Biochemist: The target is a DMP19 C-terminal domain-containing DNA mimic protein from an unclassified Bacillus.

Target sequence: MKNKAKRNDAPNRDEIWNTVLATLTITEDLEDNPTLRESSILFYYYAELESGGHEAWLNWLSEDIAQAGIDNYLNELTDILKKIGADSYAEILYTYGKDMWELHLALENSGKGEKRFYEIIHKADAAYYKLDGNLQLLIEDYFVENYSQLVGEN

Starting minibinder: MREREIKRIAFRLLFFKFFVKRRKARGEDTGDDERVAVIDGLYDNVREARLRVSELRRKKSRGGNDEEVEEAEEKLYELVETAIDIVEAFL

A model of the two together, with the target as the first chain:
């Protein structure tokens, strides 16, 4: 009965999704809320993959990746993906993630490796699209399970 | 410095994109389609302008034209400022 009449007593999954996203846009310091930080990392990966694939993700998150270091960033993201049951998505990053980053840097800094970069990007993107949208459902489940931590309700 | 602002606007565009998409799935579309179309177009334009800057920077490293990169950067920053204004008008 997921579509029962909505009341103010409990938010449904769509309301939870929207509230978490709104909280992410207004929160300045994610270090104070590890669950919200993890949700931000998950949402950015998901949203960029649904918009422009791993190339878009690298372009938009490159400063964050560079600041953390590629090994640290990938470990954090893959650990989060496994925690929510998205092991198949984590496997994409285990397989391609470091190569994509190194080729991105080579391309940005010296213009080298463009063909190889896009070959790797296309393989990683194909692996992502083969999983057919299951990531969104897993993120939704995570938001539902952690809602009170994410939005600060008592 | 300008990169932080570009990232912030890209995040807000993605937020609106996925927020409205879920409302439509629930049948709660109250005229947001035009706003979503504008937001999608802005996101695509900003993304493509960033890719264009990246492309020209790569050509510059091989002896390209500095003015070409600077012009592409300025176009990108103008698009970002336009996107900020439009998103704020939608709030």
């Amino acid at each position: 009965m997921k579509n029962k009449a909505k009341r103010n007593d409990a938010p449904n999954r769509d309301e939870i999704w929207n509230t978490v996203l709104a909280t992410l846009t207004i929160t300045e310091d994610l270090e104070d809320n590890p669950t919200l930080r993890e949700s931000s990392i998950l949402f950015y990966y998901y949203a960029e993959l649904e918009s422009g694939g791993h190339e878009a993700w690298l372009n938009w998150l490159s400063e964050d990746i560079a600041q953390a270091g590629i090994d640290n960033y990938l470990n954090e993201l893959t650990d989060i993906l496994k925690k929510i049951g998205a092991d198949s998505y984590a496997e994409i990053l285990y397989t391609y993630g470091k190569d994509m980053w190194e080729l991105h840097l080579a391309l940005e800094n010296s213009g080298k490796g463009e063909k190889r970069f896009y070959e790797i990007i296309h393989k990683a993107d194909a692996a992502y699209y083969k999983l057919d949208g299951n990531l969104q459902l897993l993120i939704e489940d995570y938001f539902v399970e952690n809602y009170s931590q994410l939005v600060g309700e008592n | 410095m300008r990169e932080r602002e570009i990232k912030r606007i890209a995040f807000r565009l993605l937020f609106f994109k996925f927020f409205v998409k879920r409302r439509k799935a629930r049948g709660e579309d109250t005229g947001d389609d035009e706003r979503v179309a504008v937001i999608d177009g802005l996101y695509d334009n900003v993304r493509e302008a960033r890719l264009r800057v990246s492309e020209l920077r790569r050509k510059k490293s091989r002896g390209g034209n500095d003015e070409e990169v600077e012009e592409a950067e300025e176009k990108l920053y103008e698009l970002v400022e336009t996107a900020i204004d439009i998103v704020e008008a939608f709030l």

All structures and binding changes here come from computer predictions rather than laboratory measurements.

What does E28Y do to the binder?

Structural biologist: It is predicted to be neutral and is not kept. E28 sits in a loop without lasting target contacts, and the tyrosine candidate cannot be placed reliably.

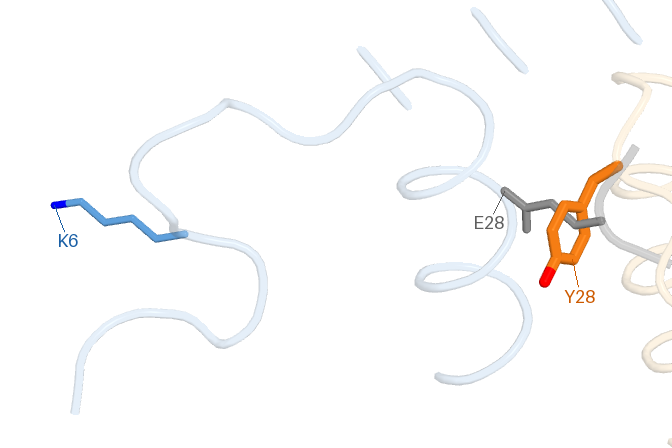
E28Y near target K6, with the old side chain gray, the new one orange and target residues blue. Throughout, dashed lines are the polar contacts of just the one model drawn; only those that persist from model to model count as bonds in the text.

Biochemist: What about F18Y with R58L?

Structural biologist: The pair gives a predicted loss. F18, in helix 1, rests against target Y46, A47 and E50, while R58, in helix 2, touches target L107 and forms a salt bridge with E108. Leucine cannot make that bridge, but the new binding arrangement is uncertain and neither change is isolated.

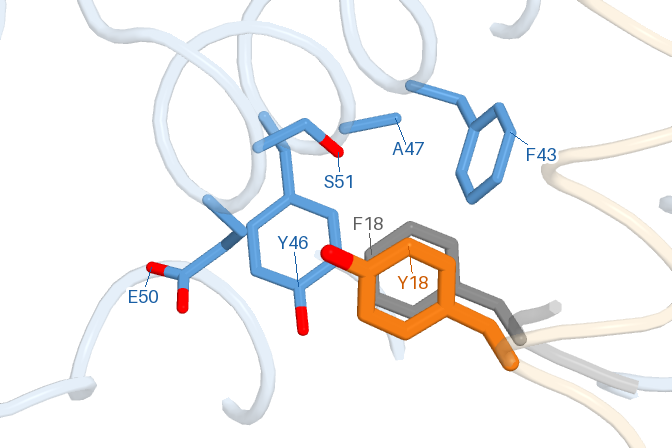
F18Y with target F43, Y46, A47, E50 and S51.

Biochemist: And F11Y with S61F?

Structural biologist: Predicted binding is about the same, so neither stays. In helix 1, Y11 keeps phenylalanine's contact with target Y44 but loses F43. Loop residue 61 goes from grazing target N109 to covering N109, S110 and G111, and binder R62 pairs with target E114, without net benefit.

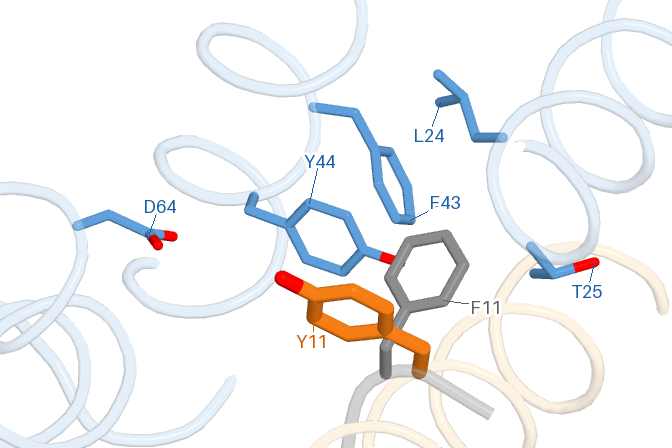
F11Y with target L24, T25, F43, Y44 and D64.

Biochemist: How do A10S, L14M and F19K fare together?

Structural biologist: The calculation disfavors them. Originally, A10 and L14 in helix 1 meet target W60 and A47, and loop residue F19 meets target N18. Making this surface more polar may hurt, though the candidate's placement is too doubtful to tell.

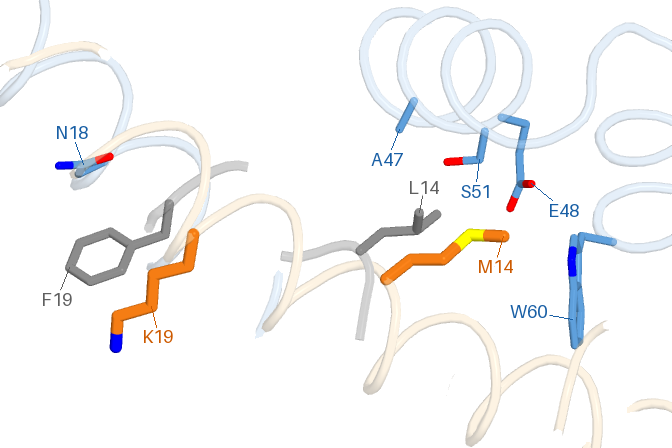
L14M and F19K laid onto the earlier pose, with target N18, A47, E48, S51 and W60.

Biochemist: What happens with F18L alone?

Structural biologist: It is predicted to be neutral and is set aside. Leucine preserves the hydrophobic character of the ring beside target Y46, A47 and E50, but without a dependable pose its contacts are unknown.

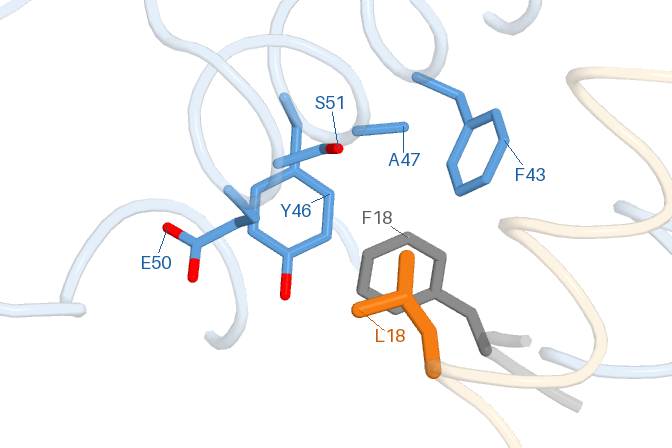
F18L with target F43, Y46, A47, E50 and S51.

Biochemist: Suppose we combine L14F, F15Y and Y43A?

Structural biologist: The calculation shows little difference, so the start remains the best design so far. The binder shifts, and all three positions lose steady contact: 14 with target A47, 15 with L21 and T25, and 43, in helix 2, with E48, S51 and W60. New hydrogen bonds from binder S54 and S61 to target N59 and the E108 backbone may compensate.

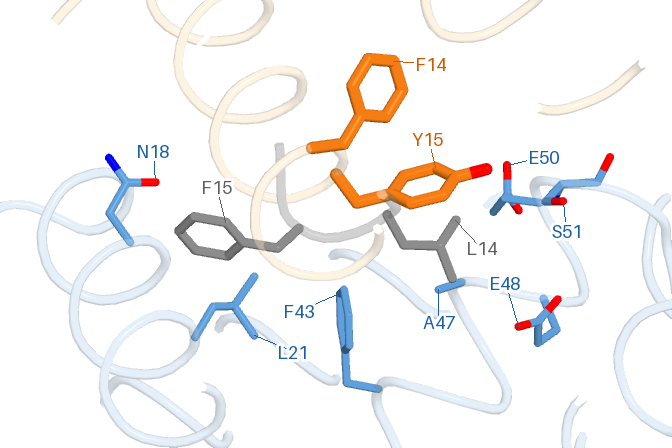
F15Y and L14F with target N18, L21, F43, A47, E48, E50 and S51.

Biochemist: What does R26F do?

Structural biologist: It is predicted to bind better and becomes the best design so far. The loop arginine has no stable partner, whereas phenylalanine brushes target D14 and N18. Binder F11 also gains contact with target W60. These modest additions do not clearly explain the gain.

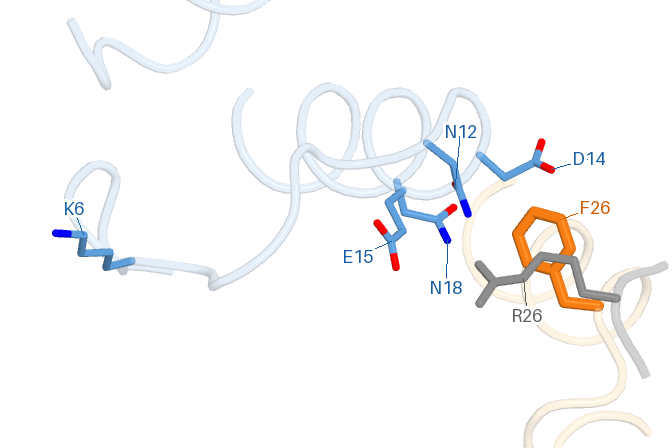
R26F with target K6, N12, D14, E15 and N18.

Biochemist: On that background, what about F15H, F26A and R57K?

Structural biologist: They bring a large predicted gain, and all are carried forward. In helix 1, H15 retains phenylalanine's packing against target L24, T25, F43 and Y44, while adding hydrogen bonds to T25, Y44 and the L21 backbone. Binder K7 also gains a hydrogen bond to the target's W60 backbone. Neither A26 nor K57 makes steady contact, so histidine's polar ring is the likeliest contributor, though the three change together.

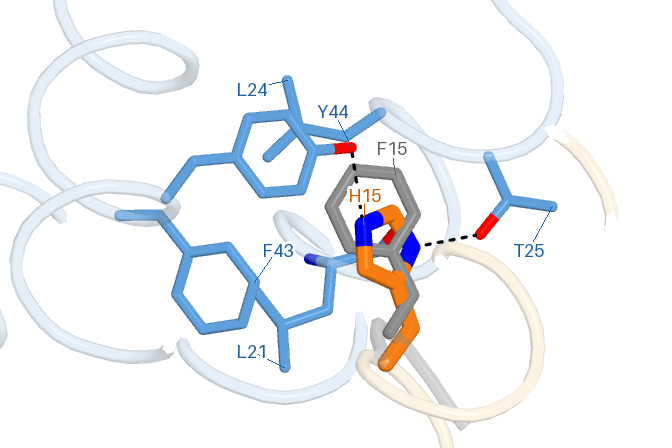
F15H with target L21, L24, T25, F43 and Y44.

Biochemist: And H15Y by itself?

Structural biologist: That is predicted to be strongly deleterious. Tyrosine touches the same four target residues and hydrogen-bonds to Y44, but the bonds to T25 and the L21 backbone disappear. This suggests that histidine's compact ring positions its nitrogens in a way a distant hydroxyl cannot match.

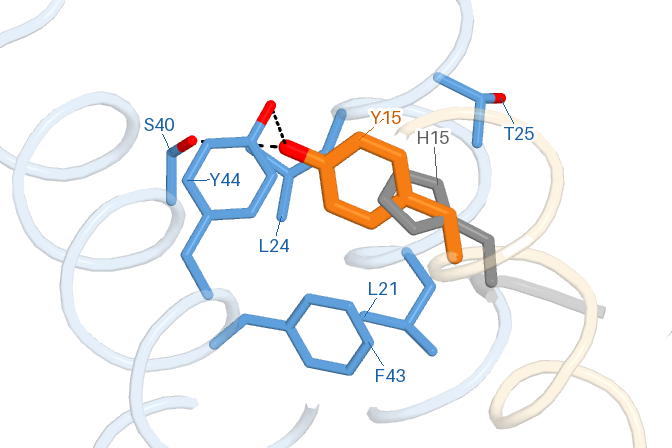
H15Y with target L21, L24, T25, S40, F43 and Y44.

Biochemist: How about F18L, V20T and R58D?

Structural biologist: This candidate is predicted to bind far worse. In the best design so far, F18 lies against target F43, Y46, A47 and E50, loop residue V20 touches target D14, and R58 pairs with target E108. Aspartate could repel that glutamate, and F18L alone is neutral in the starting design. Still, the pose is unreliable, so the cause stays open.

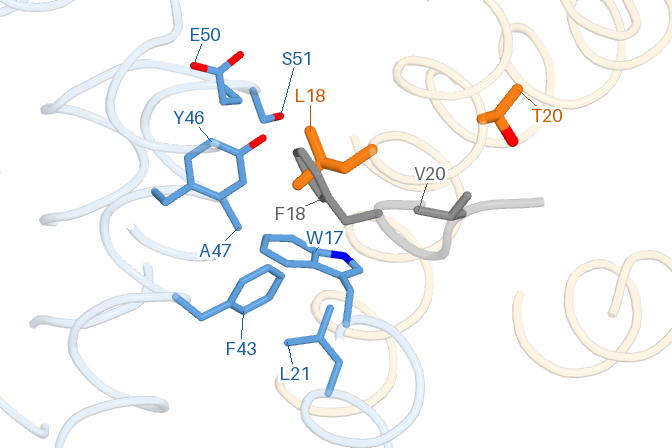
F18L and V20T with target W17, L21, F43, Y46, A47, E50 and S51.

Biochemist: What comes of S54M with N65D?

Structural biologist: The calculation favors them, making this the best design so far. In helix 2, S54 lacks a steady partner, while the longer methionine reaches target N59. Binder R47 also picks up target A56. Loop position 65 has no lasting contact either way, so methionine's added packing is a plausible but unproven explanation.

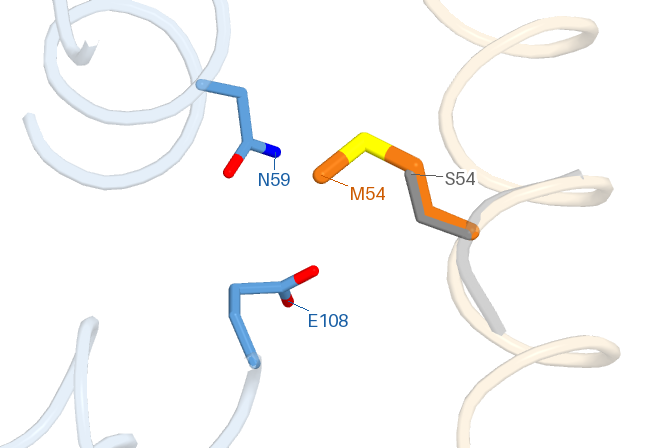
S54M with target N59 and E108.

Biochemist: And F11A with L51R?

Structural biologist: A predicted loss follows. A11 still touches target Y44 but no longer reaches W60, while position 51, in helix 2, meets target E55 as either residue. Binder H15 also loses its bond to the target's L21 backbone. Removing the large ring may loosen helix 1, although arginine could contribute too.

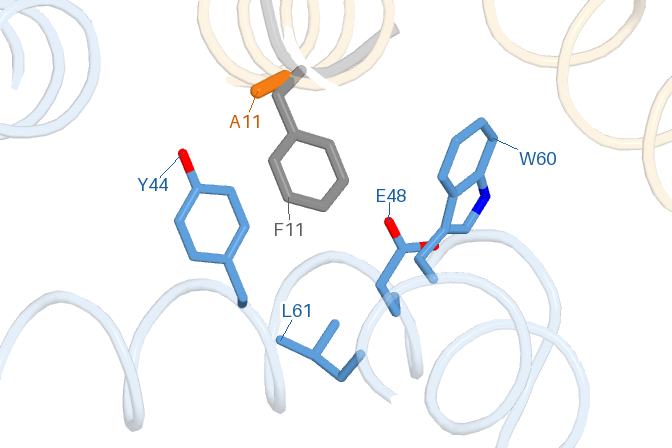
F11A with target Y44, E48, W60 and L61.

Biochemist: What about R47E alone?

Structural biologist: It is predicted to bind much worse. From helix 2, arginine lies along target S51, G52 and A56. Glutamate gives up that packing and brings a negative charge close to target E48. Binder L51 and R58 also lose contact with target E55 and L107. This acidic neighborhood seems to suit a long, positive side chain.

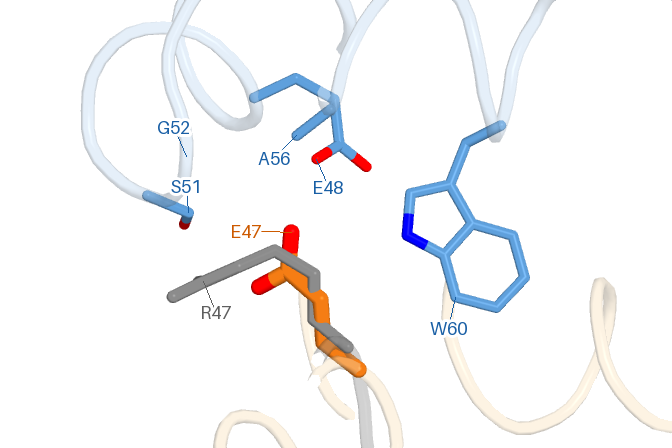
R47E with target E48, S51, G52, A56 and W60.

Biochemist: What does H15Y do now that M54 and D65 are present?

Structural biologist: The calculation again strongly disfavors it. Tyrosine keeps the packing but forfeits the hydrogen bonds to target T25 and the L21 backbone. Binder R22 gains salt bridges with target D14 and E140, which apparently cannot compensate.

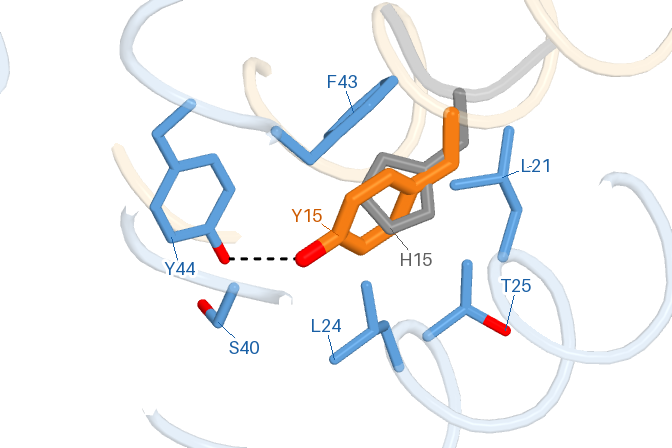
H15Y with target L21, L24, T25, S40, F43 and Y44.

Biochemist: And F11A, R47E and L91N together?

Structural biologist: They produce a large predicted loss. The binder shifts, A11 loses target W60, and H15 loses target L24 and its L21 backbone bond. E47 trades arginine's packing for a hydrogen bond to target S51, while the binder's terminal residue 91 has no steady contact before or after. R47E is very costly alone, so it may account for much of this.

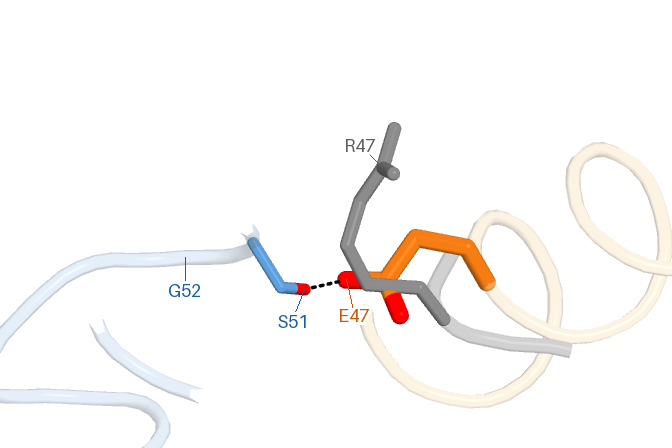
R47E with the old binder laid onto the new pose, beside target S51 and G52.

Biochemist: Which design comes out best overall?

Structural biologist: The one carrying F15H, R26A, S54M, R57K and N65D. It is predicted to bind far better than the start, with a confidently modelled interface.

Final sequence: MREREIKRIAFRLLHFKFFVKRRKAAGEDTGDDERVAVIDGLYDNVREARLRVMELKRKKSRGGDDEEVEEAEEKLYELVETAIDIVEAFL

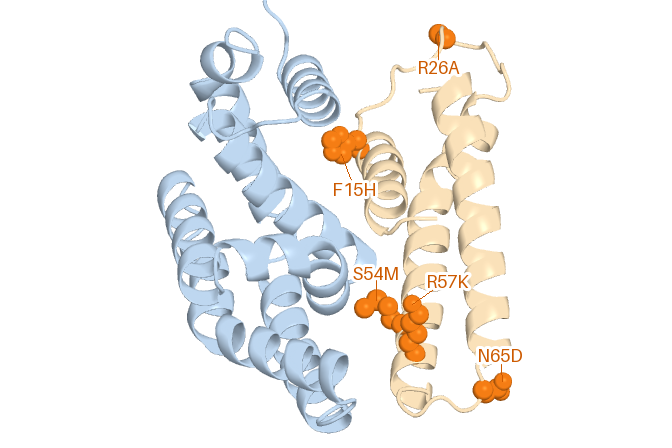
The final complex, with the target pale blue, the binder pale orange and side chains that differ from the start as orange spheres.

Biochemist: So what does this target want from a binder?

Structural biologist: The predictions most clearly favor histidine at binder position 15, packing and hydrogen-bonding among target L21, L24, T25, F43 and Y44, and arginine at 47, along target S51, G52 and A56.

With less direct evidence, they favor a large aromatic at 11 against target Y44 and W60, a hydrophobic residue at 18 beside target Y46 and A47, and methionine at 54 against target N59. Binder I6, K7, A10, Y43 and R50 also surround target W60, while the positive charges of K7 and R58 meet target D64 and E108.

The predictions argue against replacing H15 with tyrosine or R47 with glutamate and, more tentatively, against shrinking F11 or removing the positive charge at 58.